The target is ferredoxin from Pseudomonadota.

Target sequence: MYVILTNKPGQFHTEAGPEFEVVEEYDYLFYGQRKAIYQIAALRGEAKVAIVEEGPGAVVNHVPSKFLEKFESLQGARDALTDLTRFGSMQAELVRRDA

Starting binder sequence: SETEREFLKFRRIAERHINLQRKELEKTGMLLSRVQIAYFASYVKEAAFVFIVFLYKMYKEGKISLKEFENYKKEAIKLYKELLKVLYKYLKPN

All structures and outcomes here are computed predictions, not laboratory measurements.

## Variant 1: position 40

Changing binder phenylalanine 40 to tyrosine decreases predicted affinity. Either ring rests against target Val63 and Phe67, and the added hydroxyl finds no hydrogen-bond partner, so it probably suits this nonpolar patch poorly. The starting design remains the parent sequence.

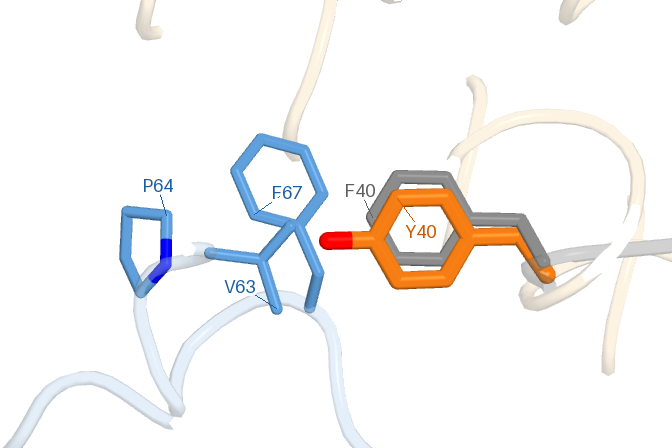
Phenylalanine 40 (gray) to tyrosine (orange), with target Val63, Pro64 and Phe67 in blue. Each close-up shows one of several predicted models, with close polar atoms joined by dashes; the description keeps to bonds found in a majority of the models.

## Variant 2: position 35

Changing binder valine 35 to leucine increases predicted affinity. Valine touches target Glu53 and Asn61, while the longer leucine also reaches Phe12, Ile51 and Val59. Covering these hydrophobic side chains may explain the gain. Leu35 joins the parent sequence.

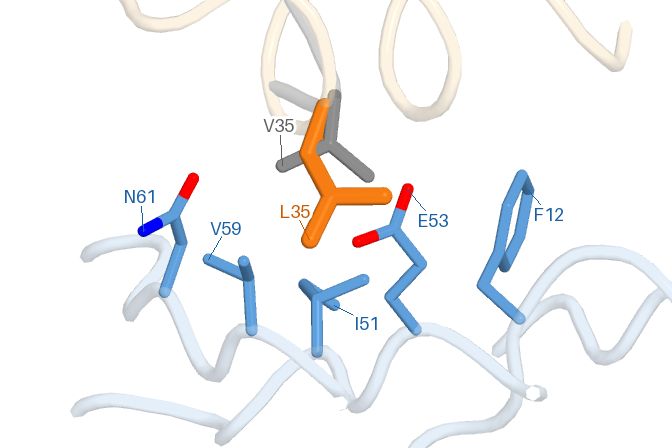
Valine 35 to leucine, among target Phe12, Ile51, Glu53, Val59 and Asn61.

## Variant 3: positions 38 and 54

With alanine 38 to isoleucine and phenylalanine 54 to valine in the binder's second helix, predicted affinity decreases. Ile38 makes fuller contact with target Phe12, but Val54 loses target Gly88 while keeping Phe87 and Met90. Thinner coverage of that loop could be responsible, though neither substitution is tested alone. Both are dropped.

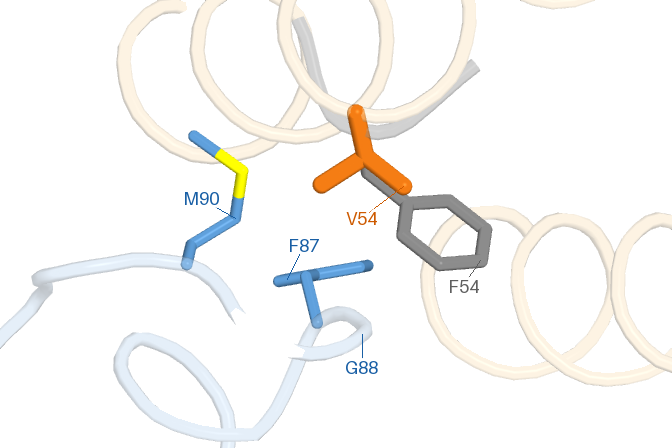
Phenylalanine 54 to valine, beside target Phe87, Gly88 and Met90.

## Variant 4: position 39

Binder tyrosine 39 to glutamine decreases predicted affinity. Tyrosine hydrogen-bonds to the backbone of target Thr6 and lies against Thr6, Phe12, Thr14 and Ile51. Glutamine keeps only Phe12 and Ile51, suggesting that these strands favor a broad ring with a polar tip. Tyr39 stays.

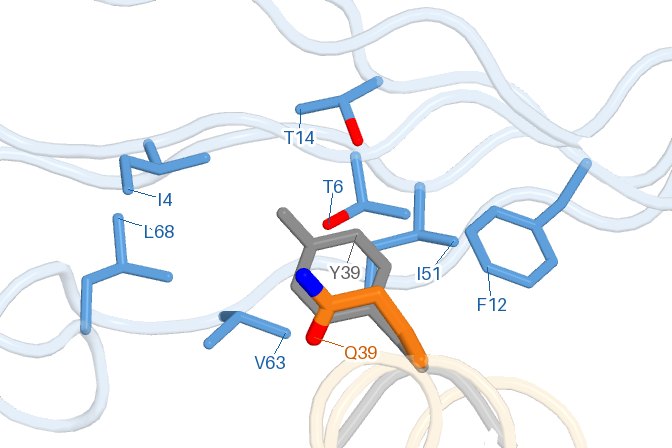
Tyrosine 39 to glutamine, with target Thr6, Phe12, Thr14 and Ile51.

## Variant 5: position 50

On changing binder valine 50 to asparagine, predicted affinity increases. Valine sits against target Phe30 and Phe87. Asparagine trades Phe30 for Met90 and hydrogen-bonds to target Tyr28 and the Leu84 backbone, while binder Glu46 also gains a bond to Tyr28. Satisfying polar groups within this largely hydrophobic patch is the likely benefit. Asn50 is carried forward.

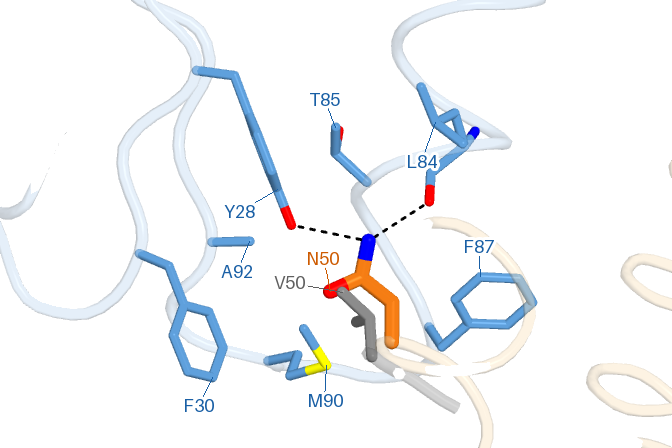
Valine 50 to asparagine, among target Tyr28, Phe30, Leu84, Phe87 and Met90.

## Variant 6: positions 30 and 43

Methionine 30 to isoleucine in the binder's loop, paired with tyrosine 43 to arginine in its second helix, decreases predicted affinity. Ile30 keeps target Phe67 but loses Pro64. Arg43 still touches target Ile4 and Leu84, but lacks tyrosine's hydrogen bond to the Ala80 backbone and brings charge to nonpolar neighbors. Either change could be costly, and neither is kept.

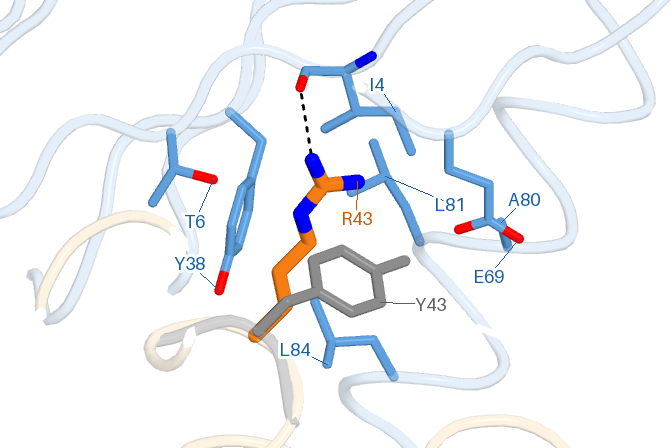
Tyrosine 43 to arginine, near target Ile4, Ala80 and Leu84.

## Variant 7: positions 36 and 50

This variant combines binder glutamine 36 to threonine with asparagine 50 to valine, and predicted affinity decreases. Thr36 hydrogen-bonds to target Asn61 in place of the His62 backbone. Val50 regains target Phe30 but gives up the bonds to Tyr28 and Leu84. Variant 5 suggests that the reversion contributes, while threonine's share is unknown. The parent sequence stands.

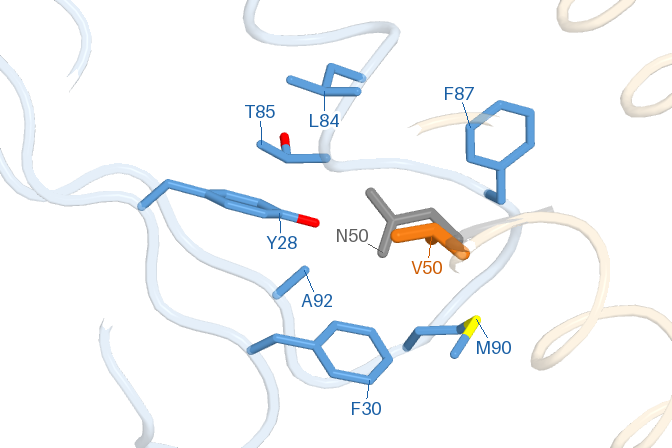
Asparagine 50 to valine, with target Tyr28, Phe30, Leu84 and Phe87.

## Variant 8: positions 39 and 54

Together, binder tyrosine 39 to glutamine and phenylalanine 54 to valine sharply decrease predicted affinity. In the parent sequence, Tyr39 meets the target's strands around Thr6, and Phe54 meets its loop at Phe87 and Gly88. The variant cannot be placed reliably on the target, so its contacts offer no explanation, although weakening both sites at once is plausible. It is set aside.

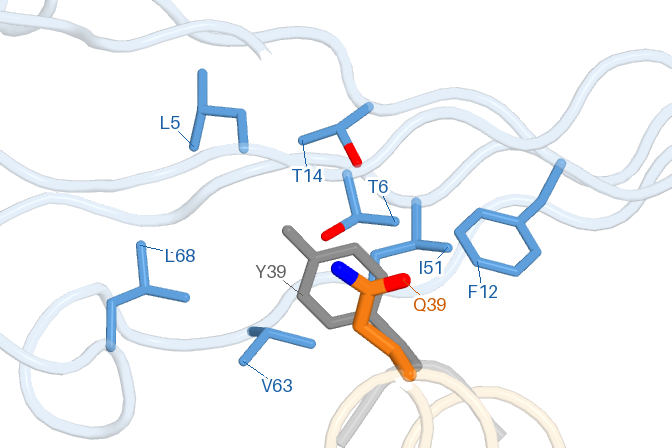
Tyrosine 39 to glutamine, shown with target Thr6, Phe12, Thr14 and Ile51.

## Variant 9: position 40

Binder phenylalanine 40 to valine leaves predicted affinity about the same. Valine only grazes target Val63 and Phe67, where the ring makes close contact. Binder Gln36 and Gln21 gain contacts with those residues, respectively, and may compensate. The ring appears dispensable, but the parent sequence is unchanged.

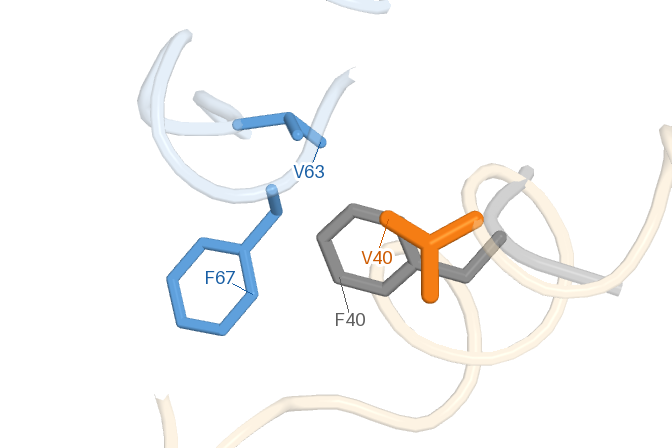
Phenylalanine 40 to valine, opposite target Val63 and Phe67.

## Variant 10: position 17

With histidine 17 to arginine in the binder's first helix, predicted affinity is essentially unchanged. A hydrogen bond to target Glu69 becomes a salt bridge, but binder Arg16 loses its own bridge to that carboxylate. One arginine seems simply to replace the other, and His17 is retained.

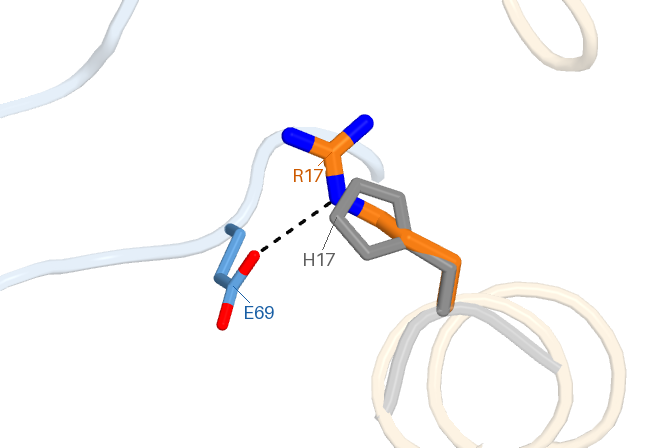
Histidine 17 to arginine, beside target Glu69.

## Variant 11: position 20

Changing binder leucine 20 to tyrosine greatly decreases predicted affinity. Both residues contact target Phe67, Leu68 and Glu69, and tyrosine adds hydrogen bonds to the Lys66 and Leu68 backbone. Elsewhere, binder Glu24 loses target Lys66 and binder Asn50 loses target Met90. The bulkier ring may shift the binder, but the contacts do not explain so large a drop. Leu20 stays.

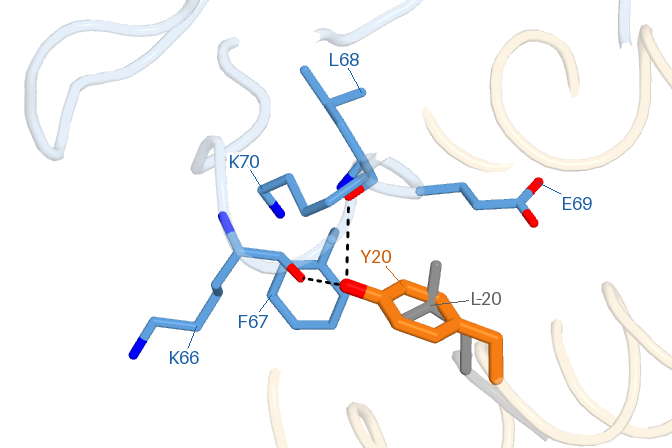
Leucine 20 to tyrosine, along target Lys66, Phe67, Leu68 and Glu69.

## Variant 12: positions 40 and 57

Together, binder phenylalanine 40 to leucine and lysine 57 to asparagine increase predicted affinity. Leu40 only skims target Val63 and Phe67, and Asn57 exchanges a hydrogen bond to target Ser89 for a marginal contact with Tyr31. These sparser contacts do not explain the gain.

The effect may be indirect: binder Lys9 gains a bond to the target's Asp83 backbone, and binder Gln21 and Leu35 settle against target Phe67 and Val59, respectively. Neither substitution can take sole credit, and both enter the parent sequence.

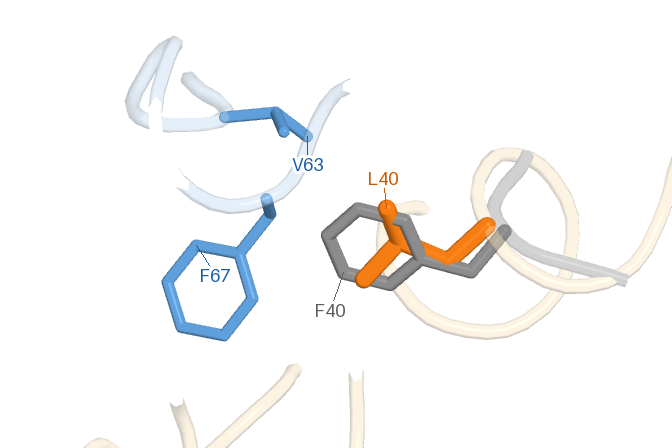
Phenylalanine 40 to leucine, with target Val63 and Phe67.

## Variant 13: positions 21 and 46

When binder glutamine 21 to valine accompanies glutamate 46 to tyrosine, predicted affinity decreases steeply. Val21 still touches target Phe67, but its side chain cannot hydrogen-bond to that backbone. Tyr46 leans on target Thr6 and Lys8, forfeiting glutamate's salt bridges to Lys8 and Lys35 and its bond to Tyr28. Binder Tyr39 also loses its bond to Thr6. Polar losses on both helices probably add up, and the pair is dropped.

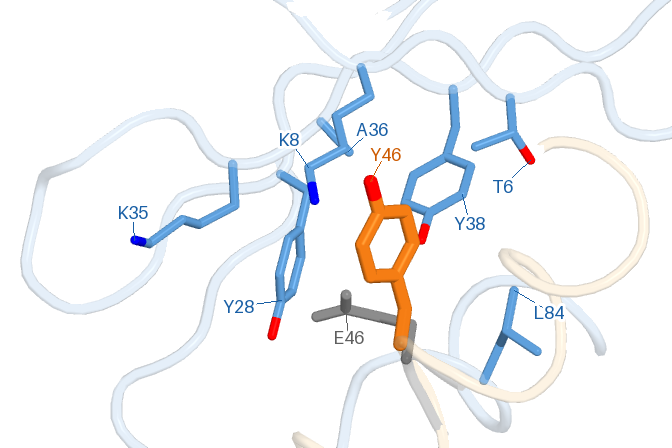
Glutamate 46 to tyrosine, among target Thr6, Lys8, Tyr28 and Lys35.

## Variant 14: positions 9 and 16

Binder lysine 9 to tyrosine, combined with arginine 16 to lysine, strongly decreases predicted affinity. Lys9 hydrogen-bonds to the backbone of target Asp83 and Arg86. Tyr9 bonds to Asp83 and touches Arg86 and Phe87, but loses those backbone links. Because Lys16 preserves the salt bridge to target Glu69, position 9 is the likelier cause, though this is not isolated. Neither change is kept.

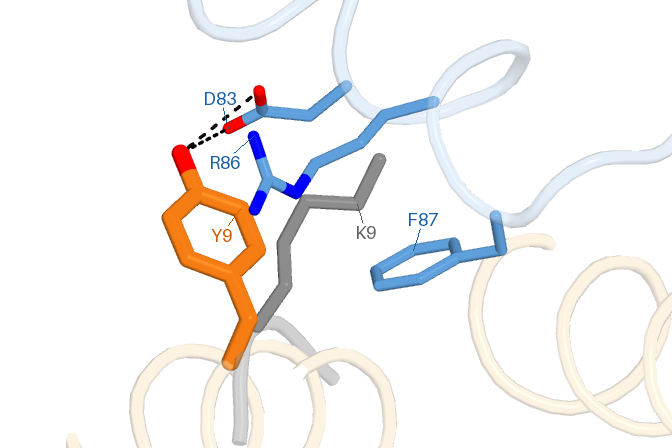
Lysine 9 to tyrosine, beside target Asp83, Arg86 and Phe87.

## Variant 15: position 46

Changing binder glutamate 46 to glutamine has little effect on predicted affinity. The salt bridges to target Lys8 and Lys35 disappear, as does the bond to Tyr28, but glutamine hydrogen-bonds to Lys8 and still fits against Tyr28 and Leu84. Charge therefore seems nonessential, so variant 13 may instead reflect tyrosine's bulk or the loss of binder Gln21. Glu46 remains.

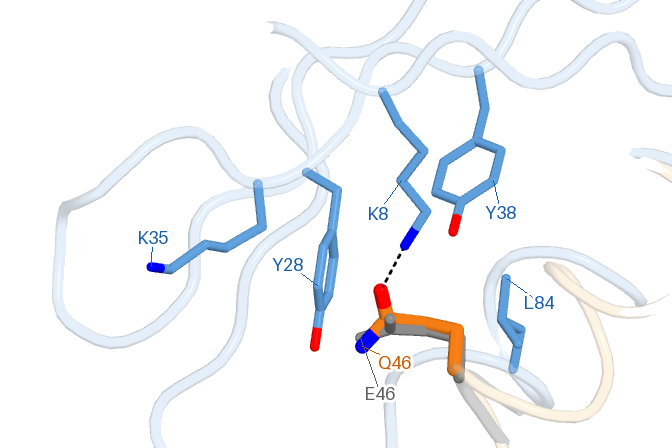
Glutamate 46 to glutamine, with target Lys8, Tyr28, Lys35 and Leu84.

## Variant 16: position 35

With binder leucine 35 to glycine, predicted affinity holds roughly steady. Glycine loses target Phe12, Ile51 and Val59 and scarcely reaches Glu53 and Asn61, while binder Leu40 closes on target Val63 and Phe67. That adjustment may compensate, but it cautions against attributing variant 2 to hydrophobic coverage alone. Leu35 is retained.

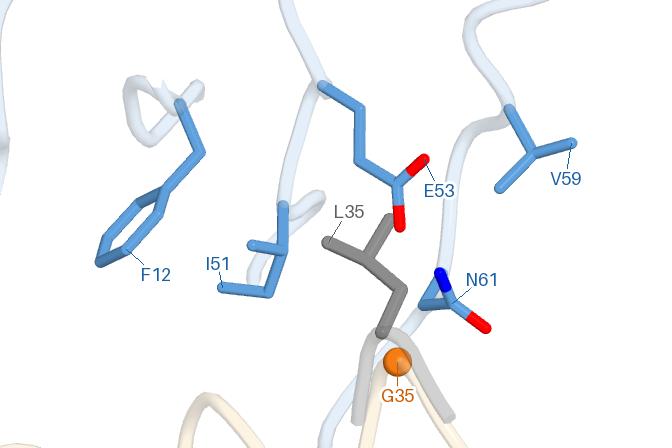
Leucine 35 to glycine, facing target Phe12, Ile51, Glu53, Val59 and Asn61.

## The final design and what the target favors

The best design overall is variant 12: SETEREFLKFRRIAERHINLQRKELEKTGMLLSRLQIAYLASYVKEAAFNFIVFLYNMYKEGKISLKEFENYKKEAIKLYKELLKVLYKYLKPN

It carries valine 35 to leucine, phenylalanine 40 to leucine, valine 50 to asparagine and lysine 57 to asparagine. Predicted affinity increases greatly over the start, and the interface is modelled with confidence.

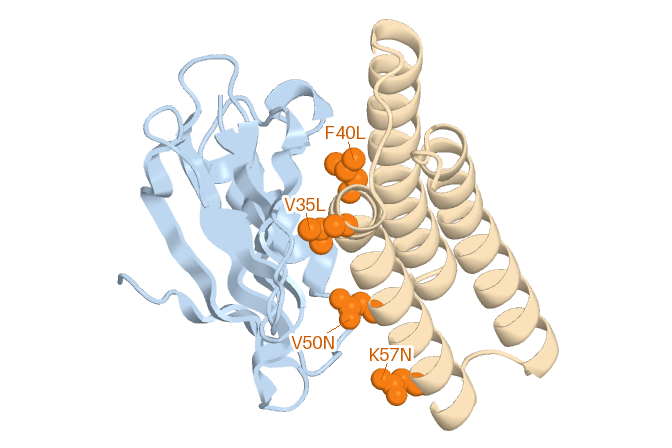
The final complex, with the target pale blue, the binder pale orange and the substituted side chains as orange spheres.

On the binder's second helix, the predictions favor tyrosine at 39, spanning the target's strands and bonding to the Thr6 backbone, and asparagine at 50, bonding to target Tyr28 and the Leu84 backbone. Position 46 accepts either glutamate or glutamine near target Lys8. On the first helix, they favor leucine at 20, against target Phe67 through Glu69.

Evidence from paired substitutions, which is less certain, supports keeping binder Lys9, Gln21, Gln36 and Tyr43 for their hydrogen bonds to the target's backbone, along with hydrophobic Met30 and Phe54 by target Phe67 and Phe87, respectively.

Binder positions 35 and 40 allow more latitude. Leucine outranks valine at 35, yet glycine matches leucine in the final background, and 40 tolerates smaller aliphatic residues. The predictions disfavor tyrosine at 20 or 40, glutamine at 39 and, in the pairs tried, tyrosine at 9 or 46 and valine at 54. A second arginine beside target Glu69 brings no predicted benefit.